The target is a MIP18 family-like domain-containing protein from Mesangiospermae.

Target sequence: MYVLVIFDLRSINIVRDIRDPEHPYSLEQLSVLSEESITVDEKLDRILITFTPTIQHCSMATVIGLCLRIKLKDCFPPHFKVDIKVAPGSHADEEAVNKQLNDKERIVAAMENPNLRQLVDECLYSSEL

Starting minibinder sequence: PPPRSSRRRRRLERRYRRLRRARRRLLIKLAHLFFMGGEDADEEIEEIEREIDRVDEQIEEVERELA

A model of the two together, with the target as the first chain:
């Protein structure tokens, strides 16, 4: 049911309005995300998001990745595998960042940290600009 | 100059915005250390979290004065 509704909408609509951690703009407004950023493979039950950080600073990339993961968790069935990457060449520590963005233990720990959770919540739910 | 109560409120609002920006920068630094700093970052994480607590105390004070 949820999968059918999501596939009838462009997947970018799920995440386009997420706010950048440092700027009063959405990820789409900053060209961090576009329609080409998101690939959904319902045959393999996989989602791939490749985004382009505005700054090559890895801390912003990890916050953006957390926001994407939390938002997609609510919209796709739990058996879907979500892979989140920075665009090739867009980050100085690309391989390390991509590893951290998909490290399940790190993600769970980050979600339990109240300060990191608050930062994520501000990006996800502060739509007032 | 604007009325005294309006000037005080604007001063408090400017301080509130500065504190919120400072807090946000600390949160971004915390995220960096949390994901990229490895196990050796624990002391730095604790120091940043203490600084966040200090900023939060100041924010709470300003919020009480704006109430």
């Amino acid at each position: 049911m949820y999968v059918l509704v999501i596939f009838d909408l462009r997947s970018i609509n799920i995440v386009r309005d997420i706010r950048d951690p440092e700027h009063p703009y959405s990820l789409e407004q900053l060209s961090v995300l576009s329609e080409e950023s998101i690939t959904v493979d319902e045959k393999l039950d996989r989602i791939l998001i490749t985004f382009t950080p505005t700054i090559q600073h890895c801390s912003m990339a990890t916050v953006i990745g957390l926001c994407l993961r939390i938002k997609l968790k609510d919209c796709f069935p739990p058996h879907f595998k979500v892979d989140i990457k920075v665009a090739p060449g867009s980050h100085a520590d690309e391989e390390a960042v991509n590893k951290q963005l998909n490290d399940k233990e790190r993600i769970v720990a980050a979600m339990e940290n109240p300060n990191l959770r608050q930062l994520v919540d501000e990006c996800l739910y502060s739509s007032e600009l | 100059p604007p009325p005294r109560s309006s000037r005080r409120r604007r001063r408090l609002e400017r301080r509130y915005r500065r504190l919120r920006r400072a807090r946000r920068r600390l949160l971004i630094k915390l995220a960096h250390l949390f994901f990229m700093g490895g196990e050796d970052a624990d002391e730095e994480i604790e120091e940043i979290e203490r600084e966040i607590d200090r900023v939060d105390e100041q924010i709470e004070e300003v919020e009480r004065e704006l109430a």

Every structure and binding outcome here is a computed prediction, untested by experiment.

Is the mutant with I45M and E46A a better binder than the starting design? Yes, it is predicted to be, and it becomes the working design. Both positions lie on the binder's second helix, and neither touches the target consistently, before or after. Elsewhere, the binder's R24, L30 and F35 gain packing against the target's E122, N115 and I107, respectively, while its I52 leaves N115. Any benefit is presumably indirect and cannot be assigned to either replacement alone.

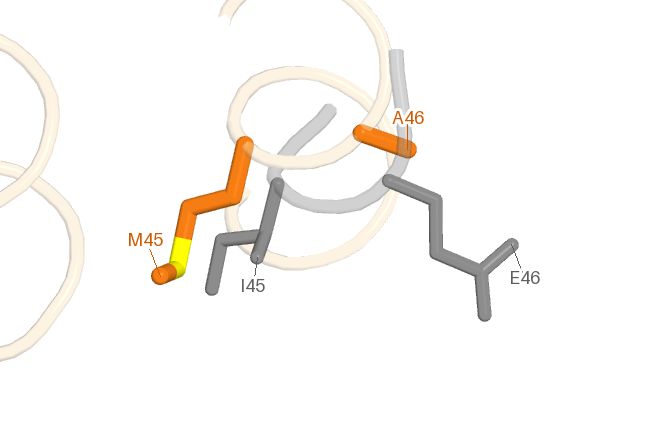
I45M and E46A, with old side chains gray and new ones orange; target residues, blue in these close-ups, are too distant to appear here. The close-ups each come from a single predicted structure, whose polar contacts are dashed; the description keeps to bonds found in a majority of the models.

If a mutant with R7A, R17H and R20K were built, would it beat the working design? Probably not; they are predicted to be even, so nothing is kept. On the binder's first helix, positions 7 and 17 make no lasting target contact with either side chain. R20 only grazes the target's E122 and lysine loses that touch, so little is given up.

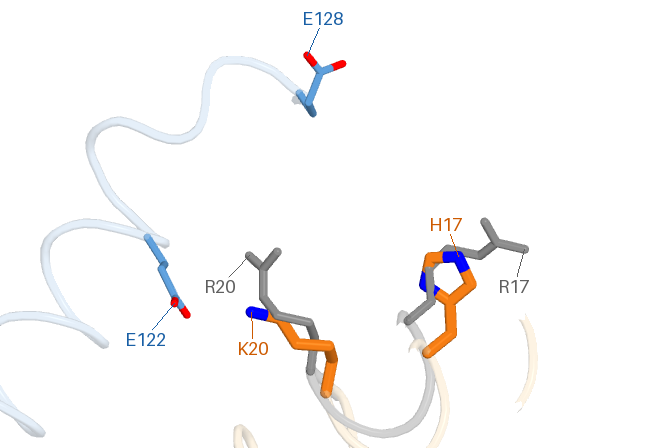
R20K and R17H, with the target's E122 and E128.

True or false: L27H, L30F and H32N together change binding very little. False; predicted binding deteriorates, and the mutant is dropped. Along the first helix, H27 adds the target's Q118 to leucine's partners N115 and L119, F30 adds N113 to N115 and L116, and N32 gains a hydrogen bond to S59. However, the binder's R23 loses its hydrogen bond to the target's Q118, and R24 and F35 lose some packing. The new rings may fit less comfortably than the leucines, despite touching more.

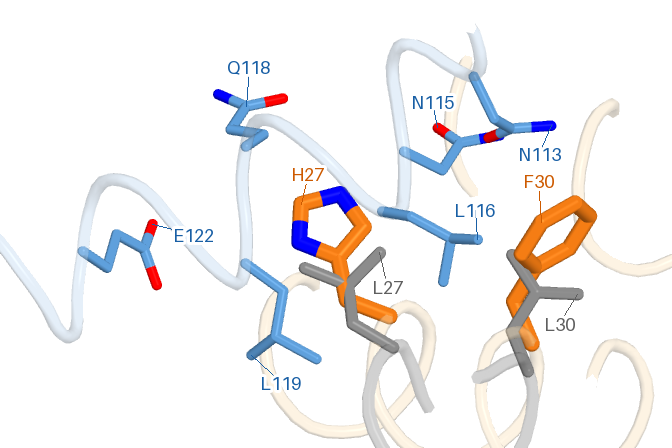
L27H and L30F, with the target's N113, N115, L116, Q118, L119 and E122.

If we introduce R17H, L27M and E61A, does binding go down? No, it holds steady in the prediction, and the working design stays. The binder's positions 17 and 61 remain out of contact. M27 keeps leucine's packing against the target's N115 and L119 and also reaches Q118, suggesting that a flexible hydrophobic chain is a fair substitute.

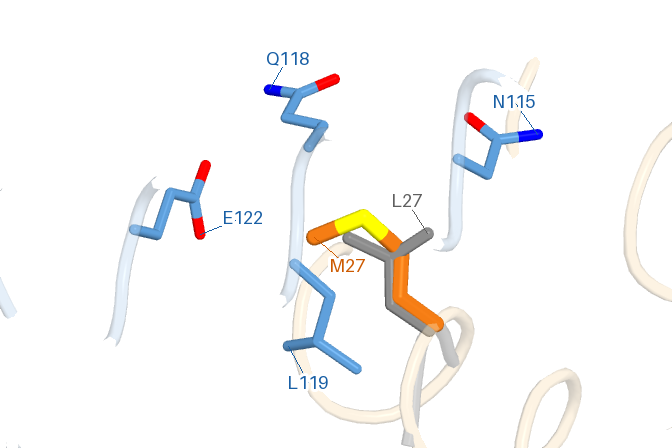
L27M, with the target's N115, Q118, L119 and E122.

Does the combination of R17G, H32F and E49R make a better binder? No, it is predicted to be far poorer and is discarded. F32 lies against the target's S59 as histidine did, but R49, on the second helix, trades glutamate's hydrogen bond to the target's N113 for a faint touch on N115. Position 17 stays off the interface, although glycine can weaken a helix. The charge reversal, the less polar ring and the glycine could each contribute.

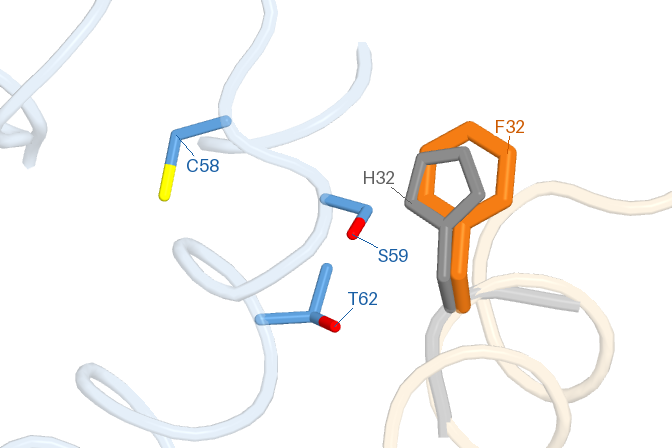
H32F, with the target's C58, S59 and T62.

Would a mutant carrying L27M and M36Y outperform the working design? Probably not; the prediction puts them level, and neither replacement is kept. M27 again adds the target's Q118. At the end of the first helix, M36 rests against the target's T62, D93, A96 and V97, whereas Y36 lies against C58, S59, T62 and Q100 and hydrogen-bonds to T62. The binder's F35 gains a backbone hydrogen bond to the target's Q100 but leaves L66 and I107. Gains and losses appear to cancel.

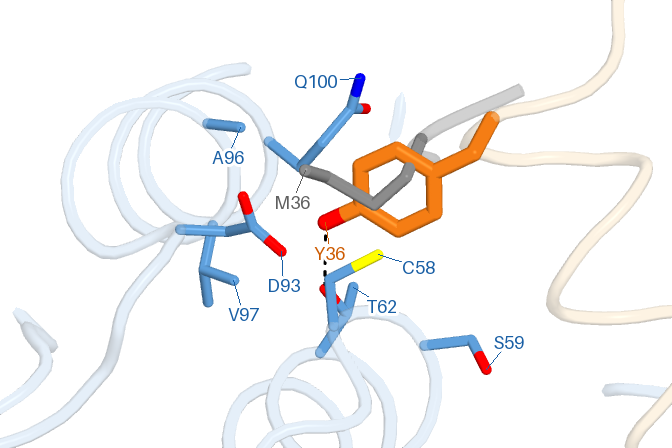
M36Y, with the target's C58, S59, T62, D93, A96, V97 and Q100.

True or false: R23Y, L27R and A31W leave binding much as it was. False; predicted binding deteriorates sharply, so the working design stands. Y23 keeps the hydrogen bond to the target's Q118. Mid-helix, A31 only brushes the target's T62, V63, L116 and L119, while W31 hydrogen-bonds to T62 and reaches as far as L66 and V120. R27 forms a salt bridge with the target's E122, and the binder's R24 loses its own. Tryptophan may be too bulky here, and the two arginines may compete for one carboxylate.

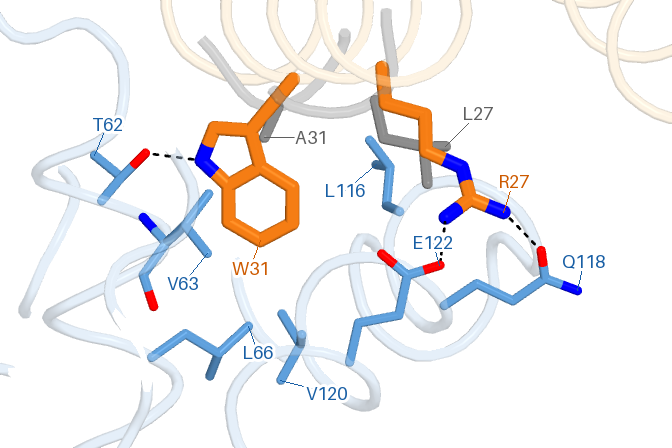
A31W and L27R, with the target's T62, V63, L66, L116, Q118, V120 and E122.

With L27F, A31T and E49D, does binding weaken? Yes, it is predicted to drop, and the mutant is set aside. F27 adds the target's Q118 to leucine's contacts, T31 settles against V63 and L116 more firmly than alanine, and the shorter D49 hydrogen-bonds to N115 instead of N113. The rigid ring or the shifted hydrogen bond might be costly, but the contacts reveal no clear culprit.

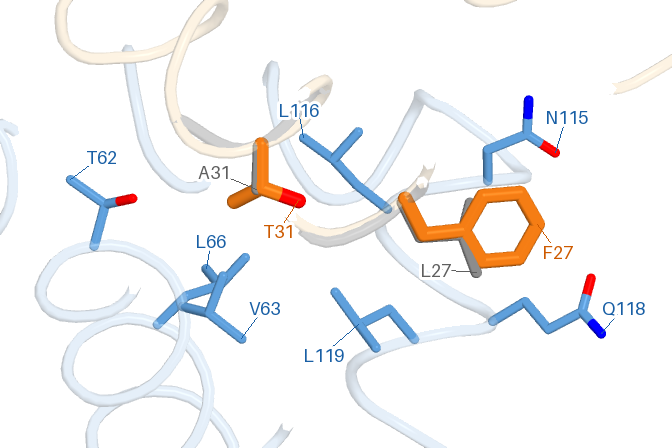
L27F and A31T, with the target's T62, V63, L66, N115, L116, Q118 and L119.

Is the version with R25Y, L30F and A31S the better binder? No, it is predicted to be poorer and is not adopted. Y25 gives up arginine's salt bridge with the target's E22, while S31 gains a hydrogen bond to T62. F30 again extends to the target's N113, and the binder's E49 switches its hydrogen bond from there to N115. Both mutants containing L30F fall short, hinting that the ring crowds this spot, though it is never tested alone.

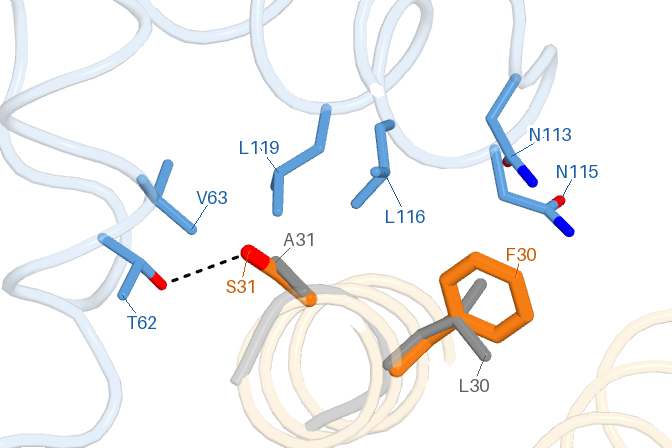
L30F and A31S, with the target's T62, V63, N113, N115, L116 and L119.

Suppose R20T, R25Q and I28M were made: would they beat the working design? Probably not; the two are expected to be even, so nothing changes. M28 covers the same target residues as isoleucine: P21, E22, M60 and L119. T20 loses a marginal touch on the target's E122, and Q25 loses the salt bridge with E22. That bridge seems dispensable, so its loss probably does not explain the previous mutant's decline.

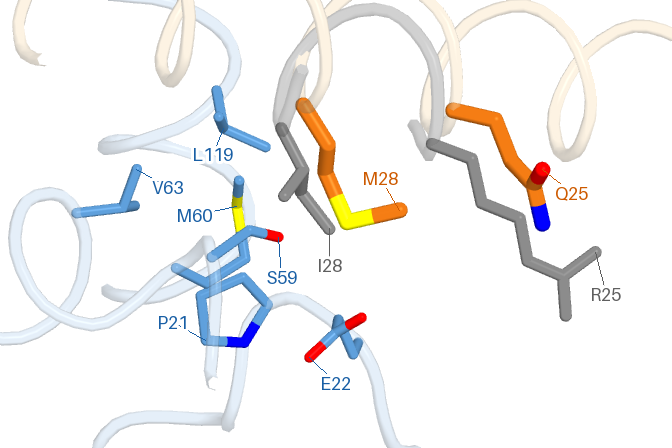
I28M and R25Q, with the target's P21, E22, S59, M60, V63 and L119.

True or false: R17H, R23Q and A31T make little difference to binding. False; predicted binding improves, and this mutant becomes the working design. H17 stays out of contact, and Q23 preserves the hydrogen bond to the target's Q118 without arginine's charge. T31 nestles against the target's V63 and L116, plausibly filling space that alanine leaves open. The binder's R24 and I52 also gain packing against the target's L119 and N115, respectively. Since A31T appeared in a poorer mutant too, the credit belongs to the combination.

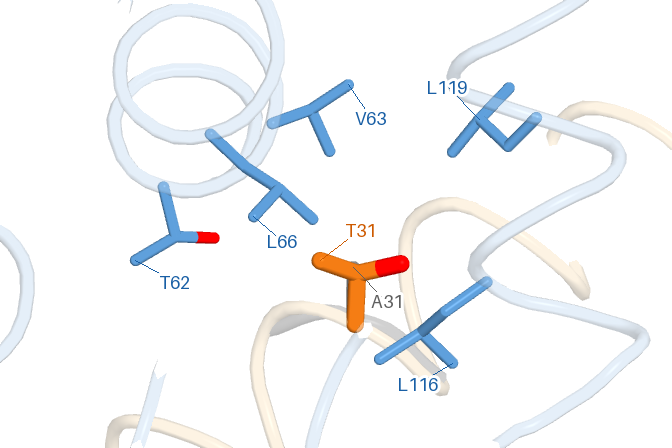
A31T, with the target's T62, V63, L66, L116 and L119.

Do R20K, L27M and E49S lower binding? No, it is predicted to hold steady, and the working design is retained. R20 now forms salt bridges with the target's E122 and E128, and lysine keeps only the former. M27 matches leucine's contacts. S49 loses the hydrogen bond to the target's N113 at no evident cost, so losing that bond is unlikely to explain the earlier declines with E49R and E49D by itself.

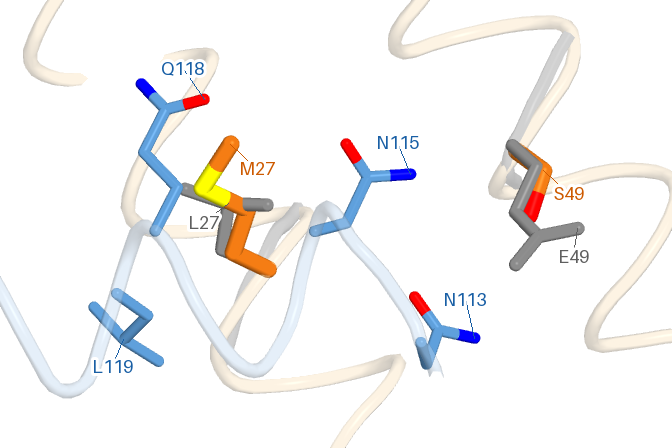
L27M and E49S, with the target's N113, N115, Q118 and L119.

Do R25M and F35Y yield a better binder? No, the prediction is far poorer, and both are rejected. Position 25 only skims the target's E22 either way. F35 sits among the target's T62, L66, Q100, R106, I107 and A110. Tyrosine loses I107, and the binder's neighbouring M36 loses the target's T62 and D93. The likeliest explanation is that the added hydroxyl, with no hydrogen-bond partner, suits this largely hydrophobic pocket poorly.

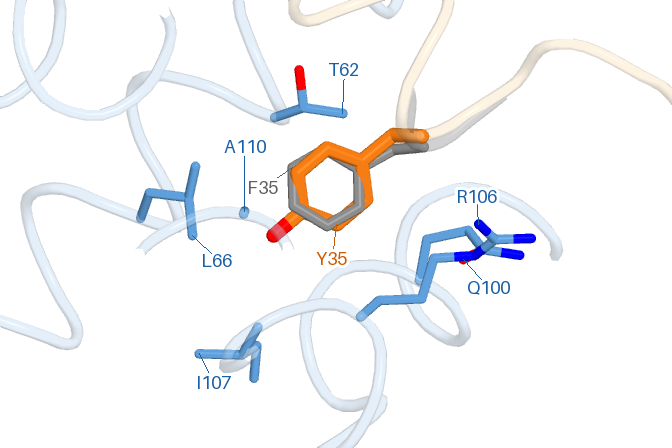
F35Y, with the target's T62, L66, Q100, R106, I107 and A110.

Would a binder built with Q23D, R24D and L27F surpass the working design? Probably not; it is predicted to fall far short and is abandoned. It cannot be placed reliably on the target, so its new contacts are unknown. In the working design, R24 hydrogen-bonds to the backbone of the target's P21, forms a salt bridge with E122 and leans on L119, while Q23 and L27 both meet Q118. Aspartate cannot reproduce arginine's interactions, and new negative charges near the target's E122 may well be repelled.

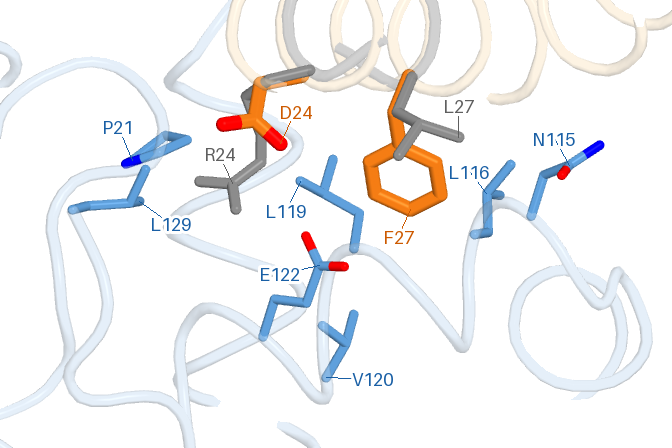
R24D and L27F laid onto the earlier design's pose, with the target's P21, N115, L116, L119, V120, E122 and L129.

True or false: R20N and L30V hardly alter binding. True, according to the prediction, so the working design stays. N20 loses the salt bridges with the target's E122 and E128, and the smaller V30 only just reaches N115 and L116. The binder's H32 and E49 gain hydrogen bonds to the target's S59 backbone and N115, respectively, which may compensate. Position 30 seems to tolerate shrinking better than growing.

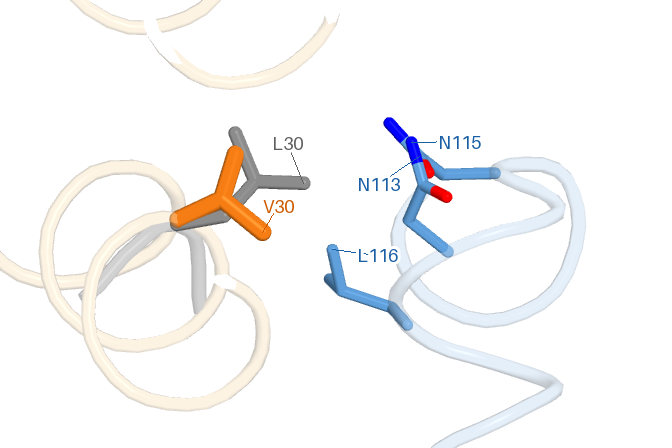
L30V, with the target's N113, N115 and L116.

If L27M and F34Y go in, does binding fall? No, predicted binding is about the same, and they are not carried forward. M27 again mirrors leucine. Y34 keeps phenylalanine's backbone hydrogen bond to the target's R106 and its packing against R106, A109, A110 and L116, and adds hydrogen bonds to the backbone of R106 and A110. Unlike at position 35, the hydroxyl appears to find partners, which may be why it is tolerated.

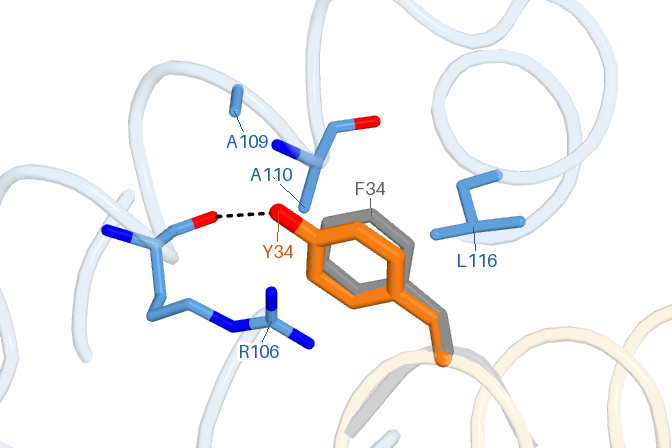
F34Y, with the target's R106, A109, A110 and L116.

Is the mutant with R24I and H32R a better binder? No, it is predicted to be far poorer and is not kept. I24 still lies against the target's P21, L119 and E122, but loses arginine's hydrogen bond and salt bridge. R32 loses histidine's contact with the target's S59. Packing alone may be insufficient at position 24, although the replacement at 32 could share the blame.

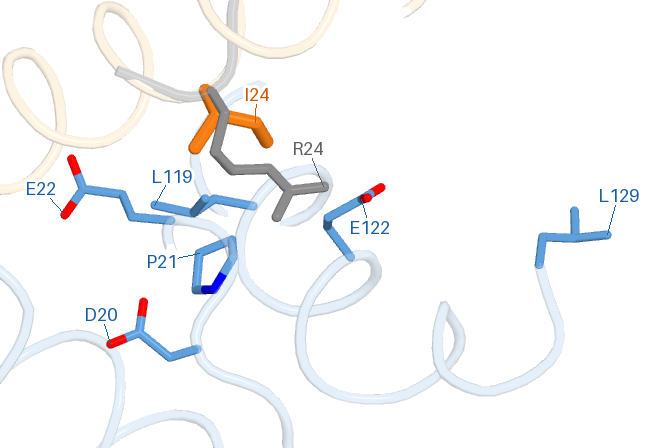
R24I, with the target's D20, P21, E22, L119, E122 and L129.

The best design overall carries R17H, R23Q, A31T, I45M and E46A. It is predicted to bind far better than the start, with a confidently modelled interface.

Final sequence: PPPRSSRRRRRLERRYHRLRRAQRRLLIKLTHLFFMGGEDADEEMAEIEREIDRVDEQIEEVERELA

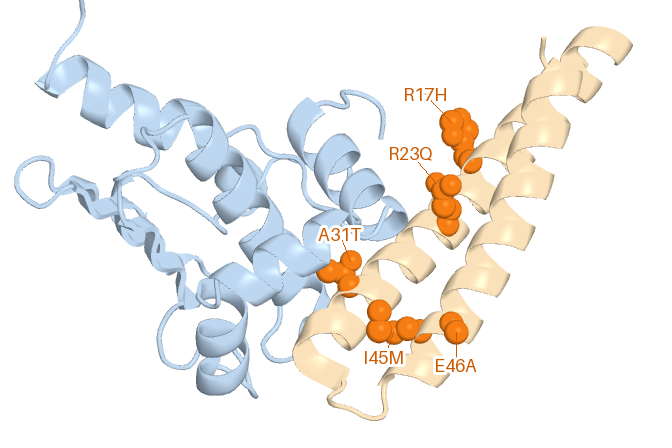
The final complex, with the target pale blue, the binder pale orange and side chains that differ from the start as orange spheres.

The predictions favor a binder whose first helix carries the interface, though the grouped replacements make each position's role an inference. Arginine suits position 24, linking the target's P21 backbone and E122, and phenylalanine suits position 35, in the pocket by the target's L66, I107 and A110. Around the target's V63, L116 and L119, the predictions favor aliphatic side chains at binder positions 27, 28 and 30 and a compact residue such as threonine at 31. They also favor glutamine at 23 facing the target's Q118, and histidine at 32 beside its S59. Position 34 accepts phenylalanine or tyrosine, position 36 accepts methionine or tyrosine, and the salt bridges from 20 and 25 look optional.

The modelled results argue against rings or arginine at 27, bulky aromatics at 30 or 31, tyrosine at 35, acidic residues at 23 and 24, and giving up R24 or H32. Extra contacts alone do not promise better predicted binding.